# Nanobody replacements against a DUF5655 domain-containing protein

A tryptophan stands out on one strand of the target, a DUF5655 domain-containing protein from a Flavobacteriales bacterium. Nearby phenylalanines and valines extend it into a hydrophobic surface bordered by polar loops.

Target sequence: MALVDDWPDVRWEFASGSFMAKVPTTFLRVRPRSRDVQVTFMLDRVVDEFPVTEHIQQSARRVAHAVHVDDPAQVDGQLLNWLREAHALCRR

Starting nanobody: DVQLQASGGGSVQAGGSLRLSCVASQNIFSFLYMGWYRQVPGSQRERVALIFNKLIAYAGSVEGRFTISRDNAKNSIYLQMNNLKPEDSAVYYCRARARGDYWGQGTQVTVSS

Modelled complex:
Amino acid sequence: MALVDDWPDVRWEFASGSFMAKVPTTFLRVRPRSRDVQVTFMLDRVVDEFPVTEHIQQSARRVAHAVHVDDPAQVDGQLLNWLREAHALCRR
Amino acid sequence: DVQLQASGGGSVQAGGSLRLSCVASQNIFSFLYMGWYRQVPGSQRERVALIFNKLIAYAGSVEGRFTISRDNAKNSIYLQMNNLKPEDSAVYYCRARARGDYWGQGTQVTVSS
Repeated sequence: MALVDDWPDVRWEFASGSFMAKVPTTFLRVRPRSRDVQVTFMLDRVVDEFPVTEHIQQSARRVAHAVHVDDPAQVDGQLLNWLREAHALCRR
Repeated sequence: DVQLQASGGGSVQAGGSLRLSCVASQNIFSFLYMGWYRQVPGSQRERVALIFNKLIAYAGSVEGRFTISRDNAKNSIYLQMNNLKPEDSAVYYCRARARGDYWGQGTQVTVSS
């Protein structure tokens, strides 16, 4: 059941209200909030399509993307594919 | 209204294992997330593990030693705690976030050197 937990070299850290997955840089942040869960992931490209609600260029090759989840069904195949991409990116 | 019943705490020697259980009074598959928290007297509750659909996250201090799991048929989540250390001693609470924010009553874990 631990999809990301089965991925190679993932280390988890809790800080500033967030669970952060690192390989060794952070590729995924999960921040539980009162009305939703903010899921942030790193890509080397801009994704400007639903359900991404915001993205921030952090460097030339890193764009942080956020999805706000208020229904567990929103953790779907598309989101998981983006997280796999982020994992591969931040490993190298 | 959701009722959460946590159990499985106890006393063990360092290096030992415990398995915590949390049973909800209704189906959990529609909950936004569930998790385990712990509290040492005089401190705020700390997030230990989160289960959020297919995503699972851990505090760094427990990664590799603790495993959260879910059984939707039994409306339960679990925390398998291996290689326990004295610093893991705390009251452990399960939490469910659905329409409301629900907490179990806690279960004491005590790890002796």

Every structure here is computed, and every statement about binding is inferred from those models, not measured. Each variant is built on and compared with the baseline, the best design so far.

## Leucine 32 to proline

Replacing binder leucine 32 with proline in CDR1 is predicted to be harmful. The leucine rests against target Asp36, Val37, Val69, Asp70 and Asp71, whereas the variant cannot be placed reliably. Proline may remove useful bulk or bend the loop. The starting design remains the baseline.

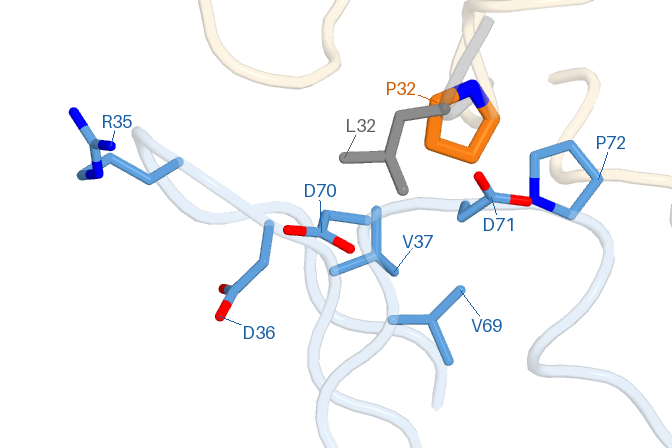
Binder leucine 32 (gray) to proline (orange), with target residues in blue, including Asp36, Val37 and Val69 to Pro72. Here and below, any dashes link polar atoms that lie close in one sampled model; the description keeps to bonds found in a majority of the models.

## Lysine 54 to isoleucine and tyrosine 58 to isoleucine

This CDR2 pair is predicted to be harmful and is dropped. Binder Lys54 only grazes the target's N-terminus and Leu80, while Tyr58 brushes the region around target Trp12. The variant has no dependable pose, which such light contacts do not explain.

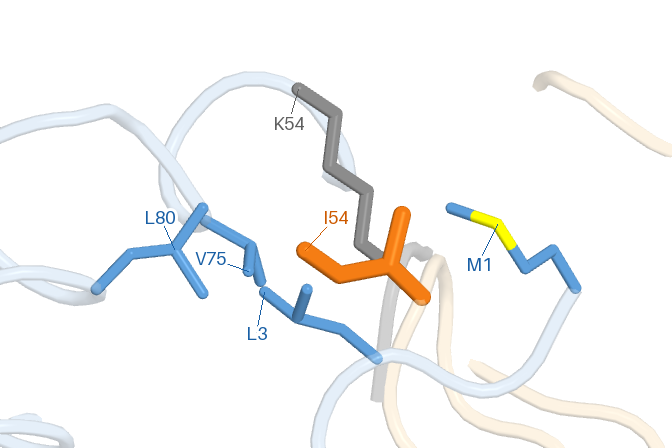
Binder lysine 54 to isoleucine, with target Met1, Leu3, Val75 and Leu80.

## Leucine 32 to proline and arginine 97 to isoleucine

Together, these replacements are predicted to be helpful, and both enter the baseline. The binder shifts, setting its Pro32 against target Val69 to Pro72. In CDR3, position 97 trades a hydrogen bond to the target's Ser34 backbone for packing against target Pro32, Asp36 and Val37.

Binder Phe52, Ala59 and Arg99 gain contact with target Val30, Phe14 and Asp70, respectively, while binder Asn53 and Glu63 lose hydrogen bonds. Since proline alone is unfavorable, Ile97 makes the difference, perhaps because its branched hydrocarbon suits the target's proline and valine. Whether it needs the binder's proline is untested.

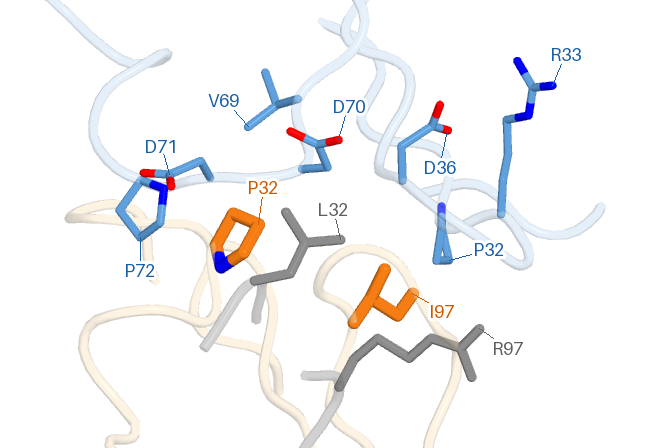
Binder leucine 32 to proline and arginine 97 to isoleucine, with target Pro32, Arg33, Asp36 and Val69 to Pro72.

## Tyrosine 58 to valine and aspartate 101 to leucine

The prediction for this pair is strongly harmful, so the baseline stands. Binder Asp101 in CDR3 lies against target Ser34, their backbones hydrogen-bonded, and binder Tyr58 skims target Phe14. No reliable complex emerges afterward. Leucine may unsettle that polar loop contact, but either replacement could be responsible.

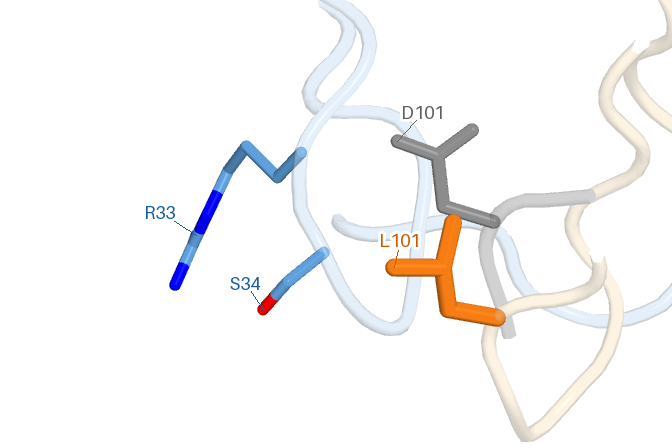
Binder aspartate 101 to leucine, with target Arg33 and Ser34.

## Serine 30 to histidine and arginine 99 to tyrosine

These replacements are predicted to be harmful and are not kept. Binder His30 in CDR1 gains a hydrogen bond to target Asp71. In CDR3, Tyr99 still hydrogen-bonds to target Arg35 but lacks arginine's salt bridge to target Asp70, and binder Pro32 loses target Val69. The missing charge pair plausibly outweighs the new bond.

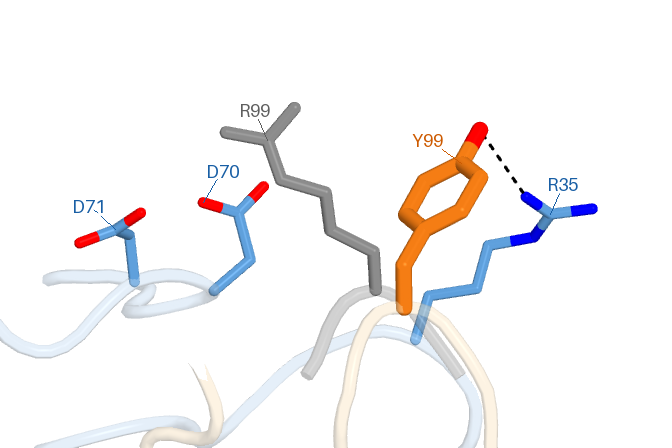
Binder arginine 99 to tyrosine, with target Arg35, Asp70 and Asp71.

## Serine 30 to aspartate and isoleucine 56 to glycine

A harmful effect is predicted, leaving the baseline unchanged. Both positions stay peripheral, 30 near target Pro72 and 56 near target Val4 and Trp12, but binder Phe52 loses target Val69. Glycine might loosen CDR2, though its effect cannot be separated from the aspartate's.

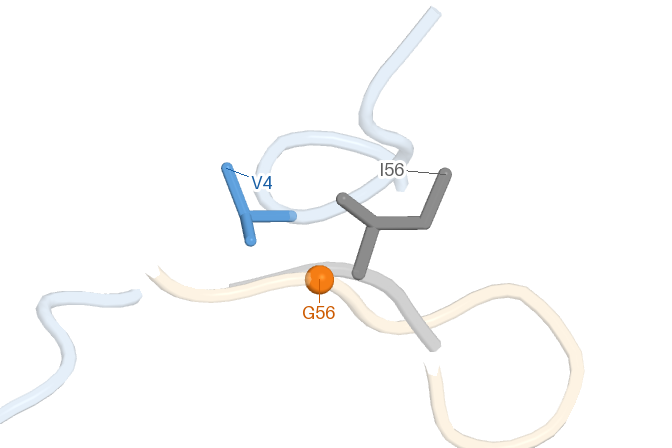
Binder isoleucine 56 to glycine, with target Val4.

## Leucine 50 to tyrosine and arginine 99 to lysine

This combination is predicted to be harmful and is set aside. Binder Leu50 in CDR2 meets target Phe19, and Arg99 pairs with target Asp70; the variant's placement is uncertain. Tyrosine may crowd the phenylalanine, or lysine may keep the charge without reproducing arginine's geometry.

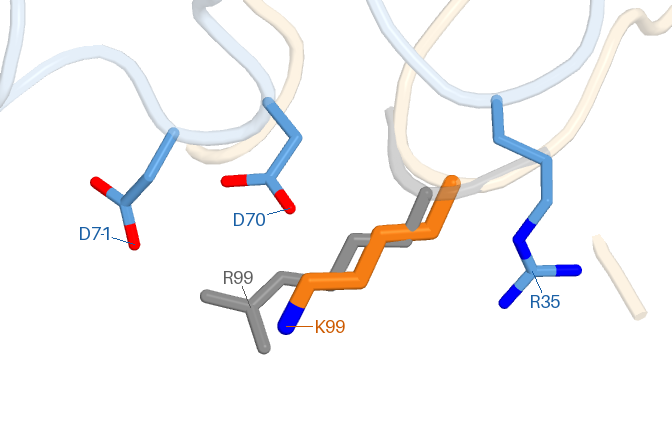
Binder arginine 99 to lysine, with target Arg35, Asp70 and Asp71.

## Serine 30 to glutamate and tyrosine 33 to tryptophan

Changing these CDR1 residues is predicted to be harmful, and neither replacement carries forward. Position 30 still only brushes target Pro72. Binder Trp33 keeps tyrosine's contacts with target Phe19, Pro32 and Val37 but loses Val30, so the larger ring may fit less well.

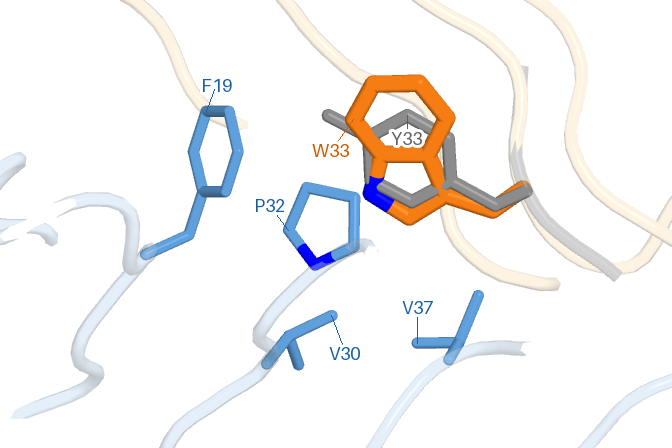
Binder tyrosine 33 to tryptophan, with target Phe19, Val30, Pro32 and Val37.

## Alanine 57 to phenylalanine

Phenylalanine at this CDR2 position is predicted to be harmful, so alanine stays. Its methyl group already touches target Trp12 and Phe14, and the variant finds no convincing pose. There is probably too little room for another aromatic ring.

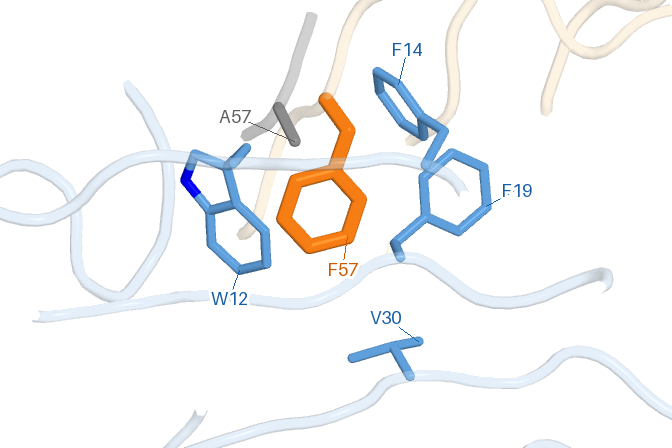
Binder alanine 57 to phenylalanine, with target Trp12, Phe14, Phe19 and Val30.

## Leucine 50 to isoleucine

Isoleucine is predicted to be helpful here and joins the baseline. Both isomers lie against target Phe19, so the contacts do not explain the gain. Branching nearer the backbone may give a better fit at the same size.

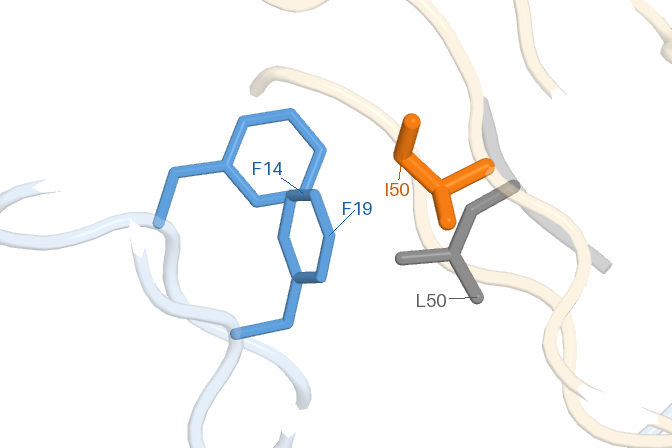
Binder leucine 50 to isoleucine, with target Phe14 and Phe19.

## Leucine 55 to tyrosine and isoleucine 56 to valine

These adjacent CDR2 replacements are predicted to be harmful and are discarded. Tyr55 meets target Trp12 as leucine does, but Val56 gives up isoleucine's contact with target Met1, and binder Phe52 loses target Val69. Reduced hydrophobic packing is a possible cause.

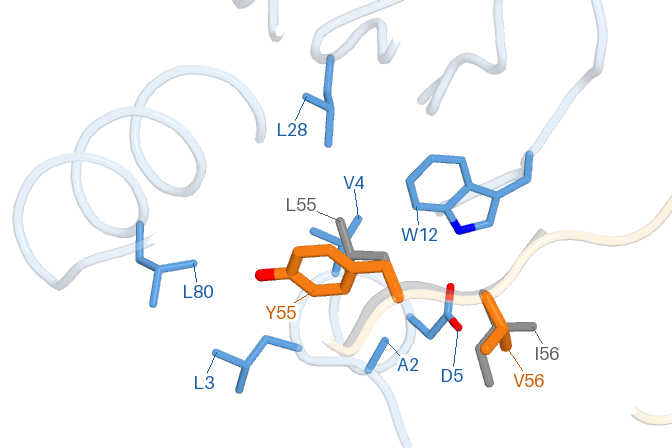
Binder leucine 55 to tyrosine and isoleucine 56 to valine, with target Ala2 to Asp5, Trp12, Leu28 and Leu80.

## Alanine 57 to proline

Proline at binder position 57 is predicted to be helpful and becomes part of the baseline. It keeps target Trp12 and Phe14 and also reaches Phe19. The binder's framework Arg47 gains a hydrogen bond to the backbone of target Ala15, while Phe52 loses target Val69. A compact proline ring often sits well against aromatics, and may fill a space too tight for phenylalanine.

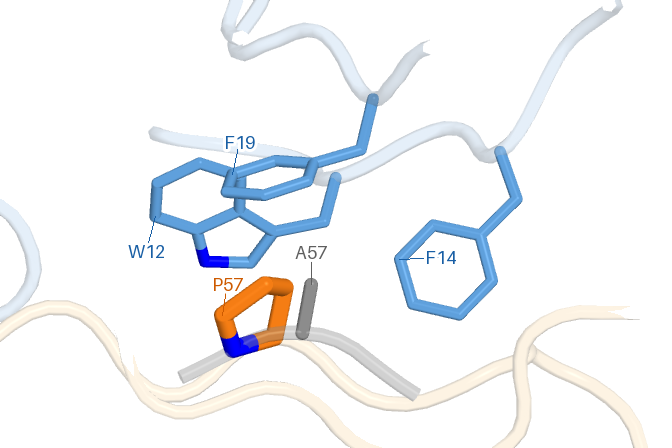
Binder alanine 57 to proline, with target Trp12, Phe14 and Phe19.

## Lysine 54 to phenylalanine

This replacement is predicted to be very harmful, and lysine is retained. In the current baseline, binder Lys54 forms a backbone-to-backbone hydrogen bond with target Leu3. The variant has no trustworthy pose, perhaps because a rigid ring keeps those backbones apart.

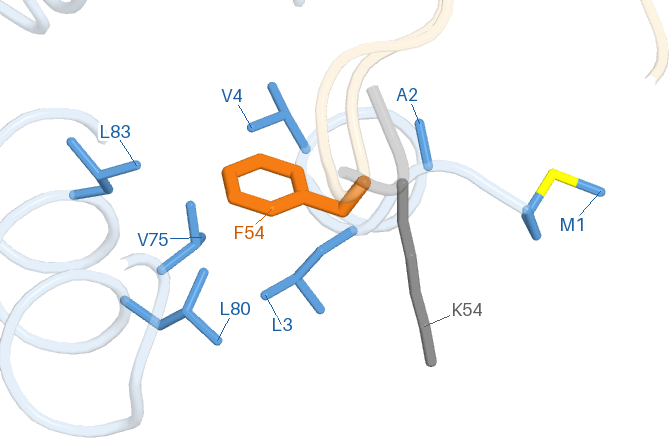
Binder lysine 54 to phenylalanine, overlaid on the baseline pose, with target Met1 to Val4, Val75, Leu80 and Leu83.

## Phenylalanine 29 to leucine and serine 30 to arginine

The predicted effect of this CDR1 pair is helpful, and both carry forward. Before and after, position 29 only skims target Pro72, and position 30 skims target Asp70 and Pro72. Arginine could complement the acidic loop at a distance, but no new contact accounts for the gain, and neither replacement is tested alone.

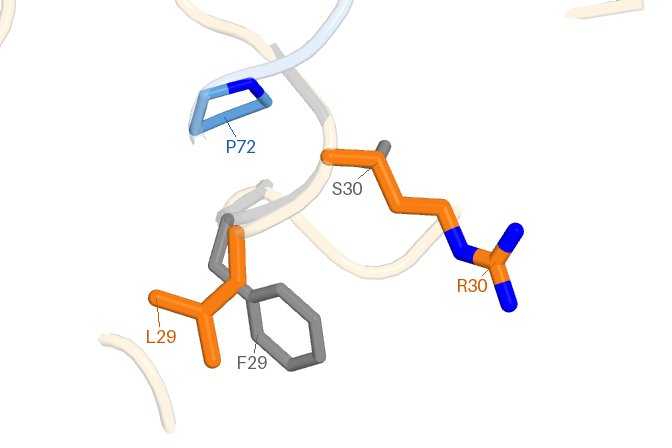
Binder phenylalanine 29 to leucine and serine 30 to arginine, with target Pro72.

## Proline 32 to arginine and phenylalanine 52 to asparagine

This pair is predicted to be severely harmful, so the baseline holds. Binder Pro32 fits against target Val69 to Pro72, while Phe52 in CDR2 covers target Phe19, Val30, Val37 and Val39. The variant cannot be positioned with confidence. Polar side chains probably suit this largely hydrophobic surface poorly, though the share of each is unknown.

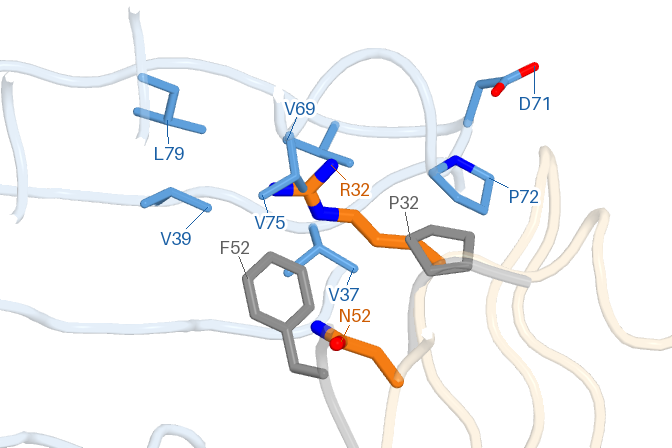
Binder proline 32 to arginine and phenylalanine 52 to asparagine, overlaid on the baseline pose, with target residues including Val37, Val39, Val69 and Pro72.

## Leucine 29 to serine

Serine is predicted to be harmless but no improvement, so the baseline keeps leucine. Either side chain makes only glancing contact with target Pro72, suggesting that this position contributes little directly.

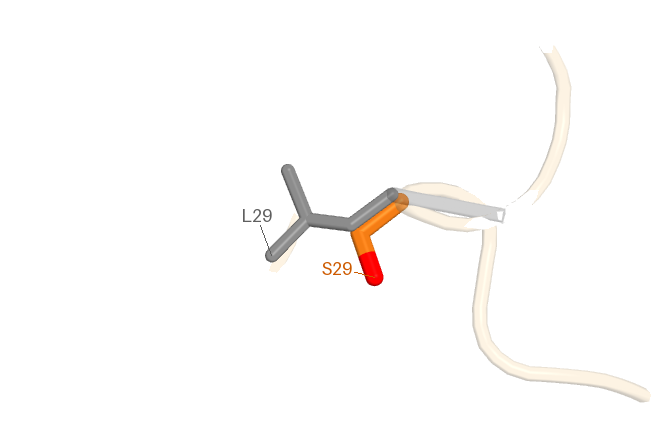
Binder leucine 29 to serine, with no target residue near enough to be drawn.

## Proline 57 to alanine

Returning to alanine is predicted to be harmful, and proline stays. Position 57 keeps target Trp12 and Phe14 but loses Phe19. Binder Tyr33 and Arg47 pick up that phenylalanine, and Phe52 regains target Val69, apparently without making up for proline's fit or rigidity.

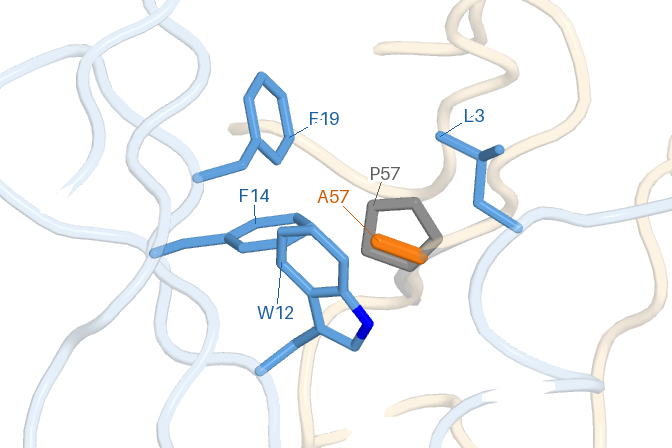
Binder proline 57 to alanine, with target Leu3, Trp12, Phe14 and Phe19.

## The resulting design and the target's preferences

The best design carries Leu29, Arg30, Pro32, Ile50, Pro57 and Ile97. It is predicted to be far better than the starting nanobody, and its interface is modelled with confidence.

Final sequence: DVQLQASGGGSVQAGGSLRLSCVASQNILRFPYMGWYRQVPGSQRERVAIIFNKLIPYAGSVEGRFTISRDNAKNSIYLQMNNLKPEDSAVYYCRAIARGDYWGQGTQVTVSS

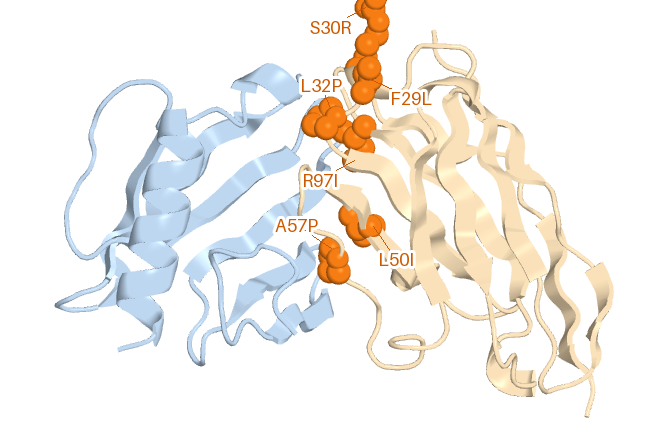
The final complex, with the target pale blue, the binder pale orange and side chains that differ from the start as orange spheres.

The predictions favor closely fitted hydrophobic side chains over the target's strands. Binder Pro57 and Ile50 suit the aromatic patch of target Trp12, Phe14 and Phe19, supported by binder Arg47, Leu55 and Ala59. The rings of binder Tyr33 and Phe52 cover the neighboring valines, branched Ile97 meets target Pro32 and Val37, and binder Pro32 is favored only in Ile97's company.

At the rim, the models favor keeping binder Arg99 for its salt bridge to target Asp70, Asp101 beside target Ser34, and Lys54. Position 29 tolerates leucine or serine. The predictions argue against phenylalanine at 54 or 57 and, less certainly because the replacements come in pairs, against larger aromatics at 33 or 50 and polar side chains at 32 or 52.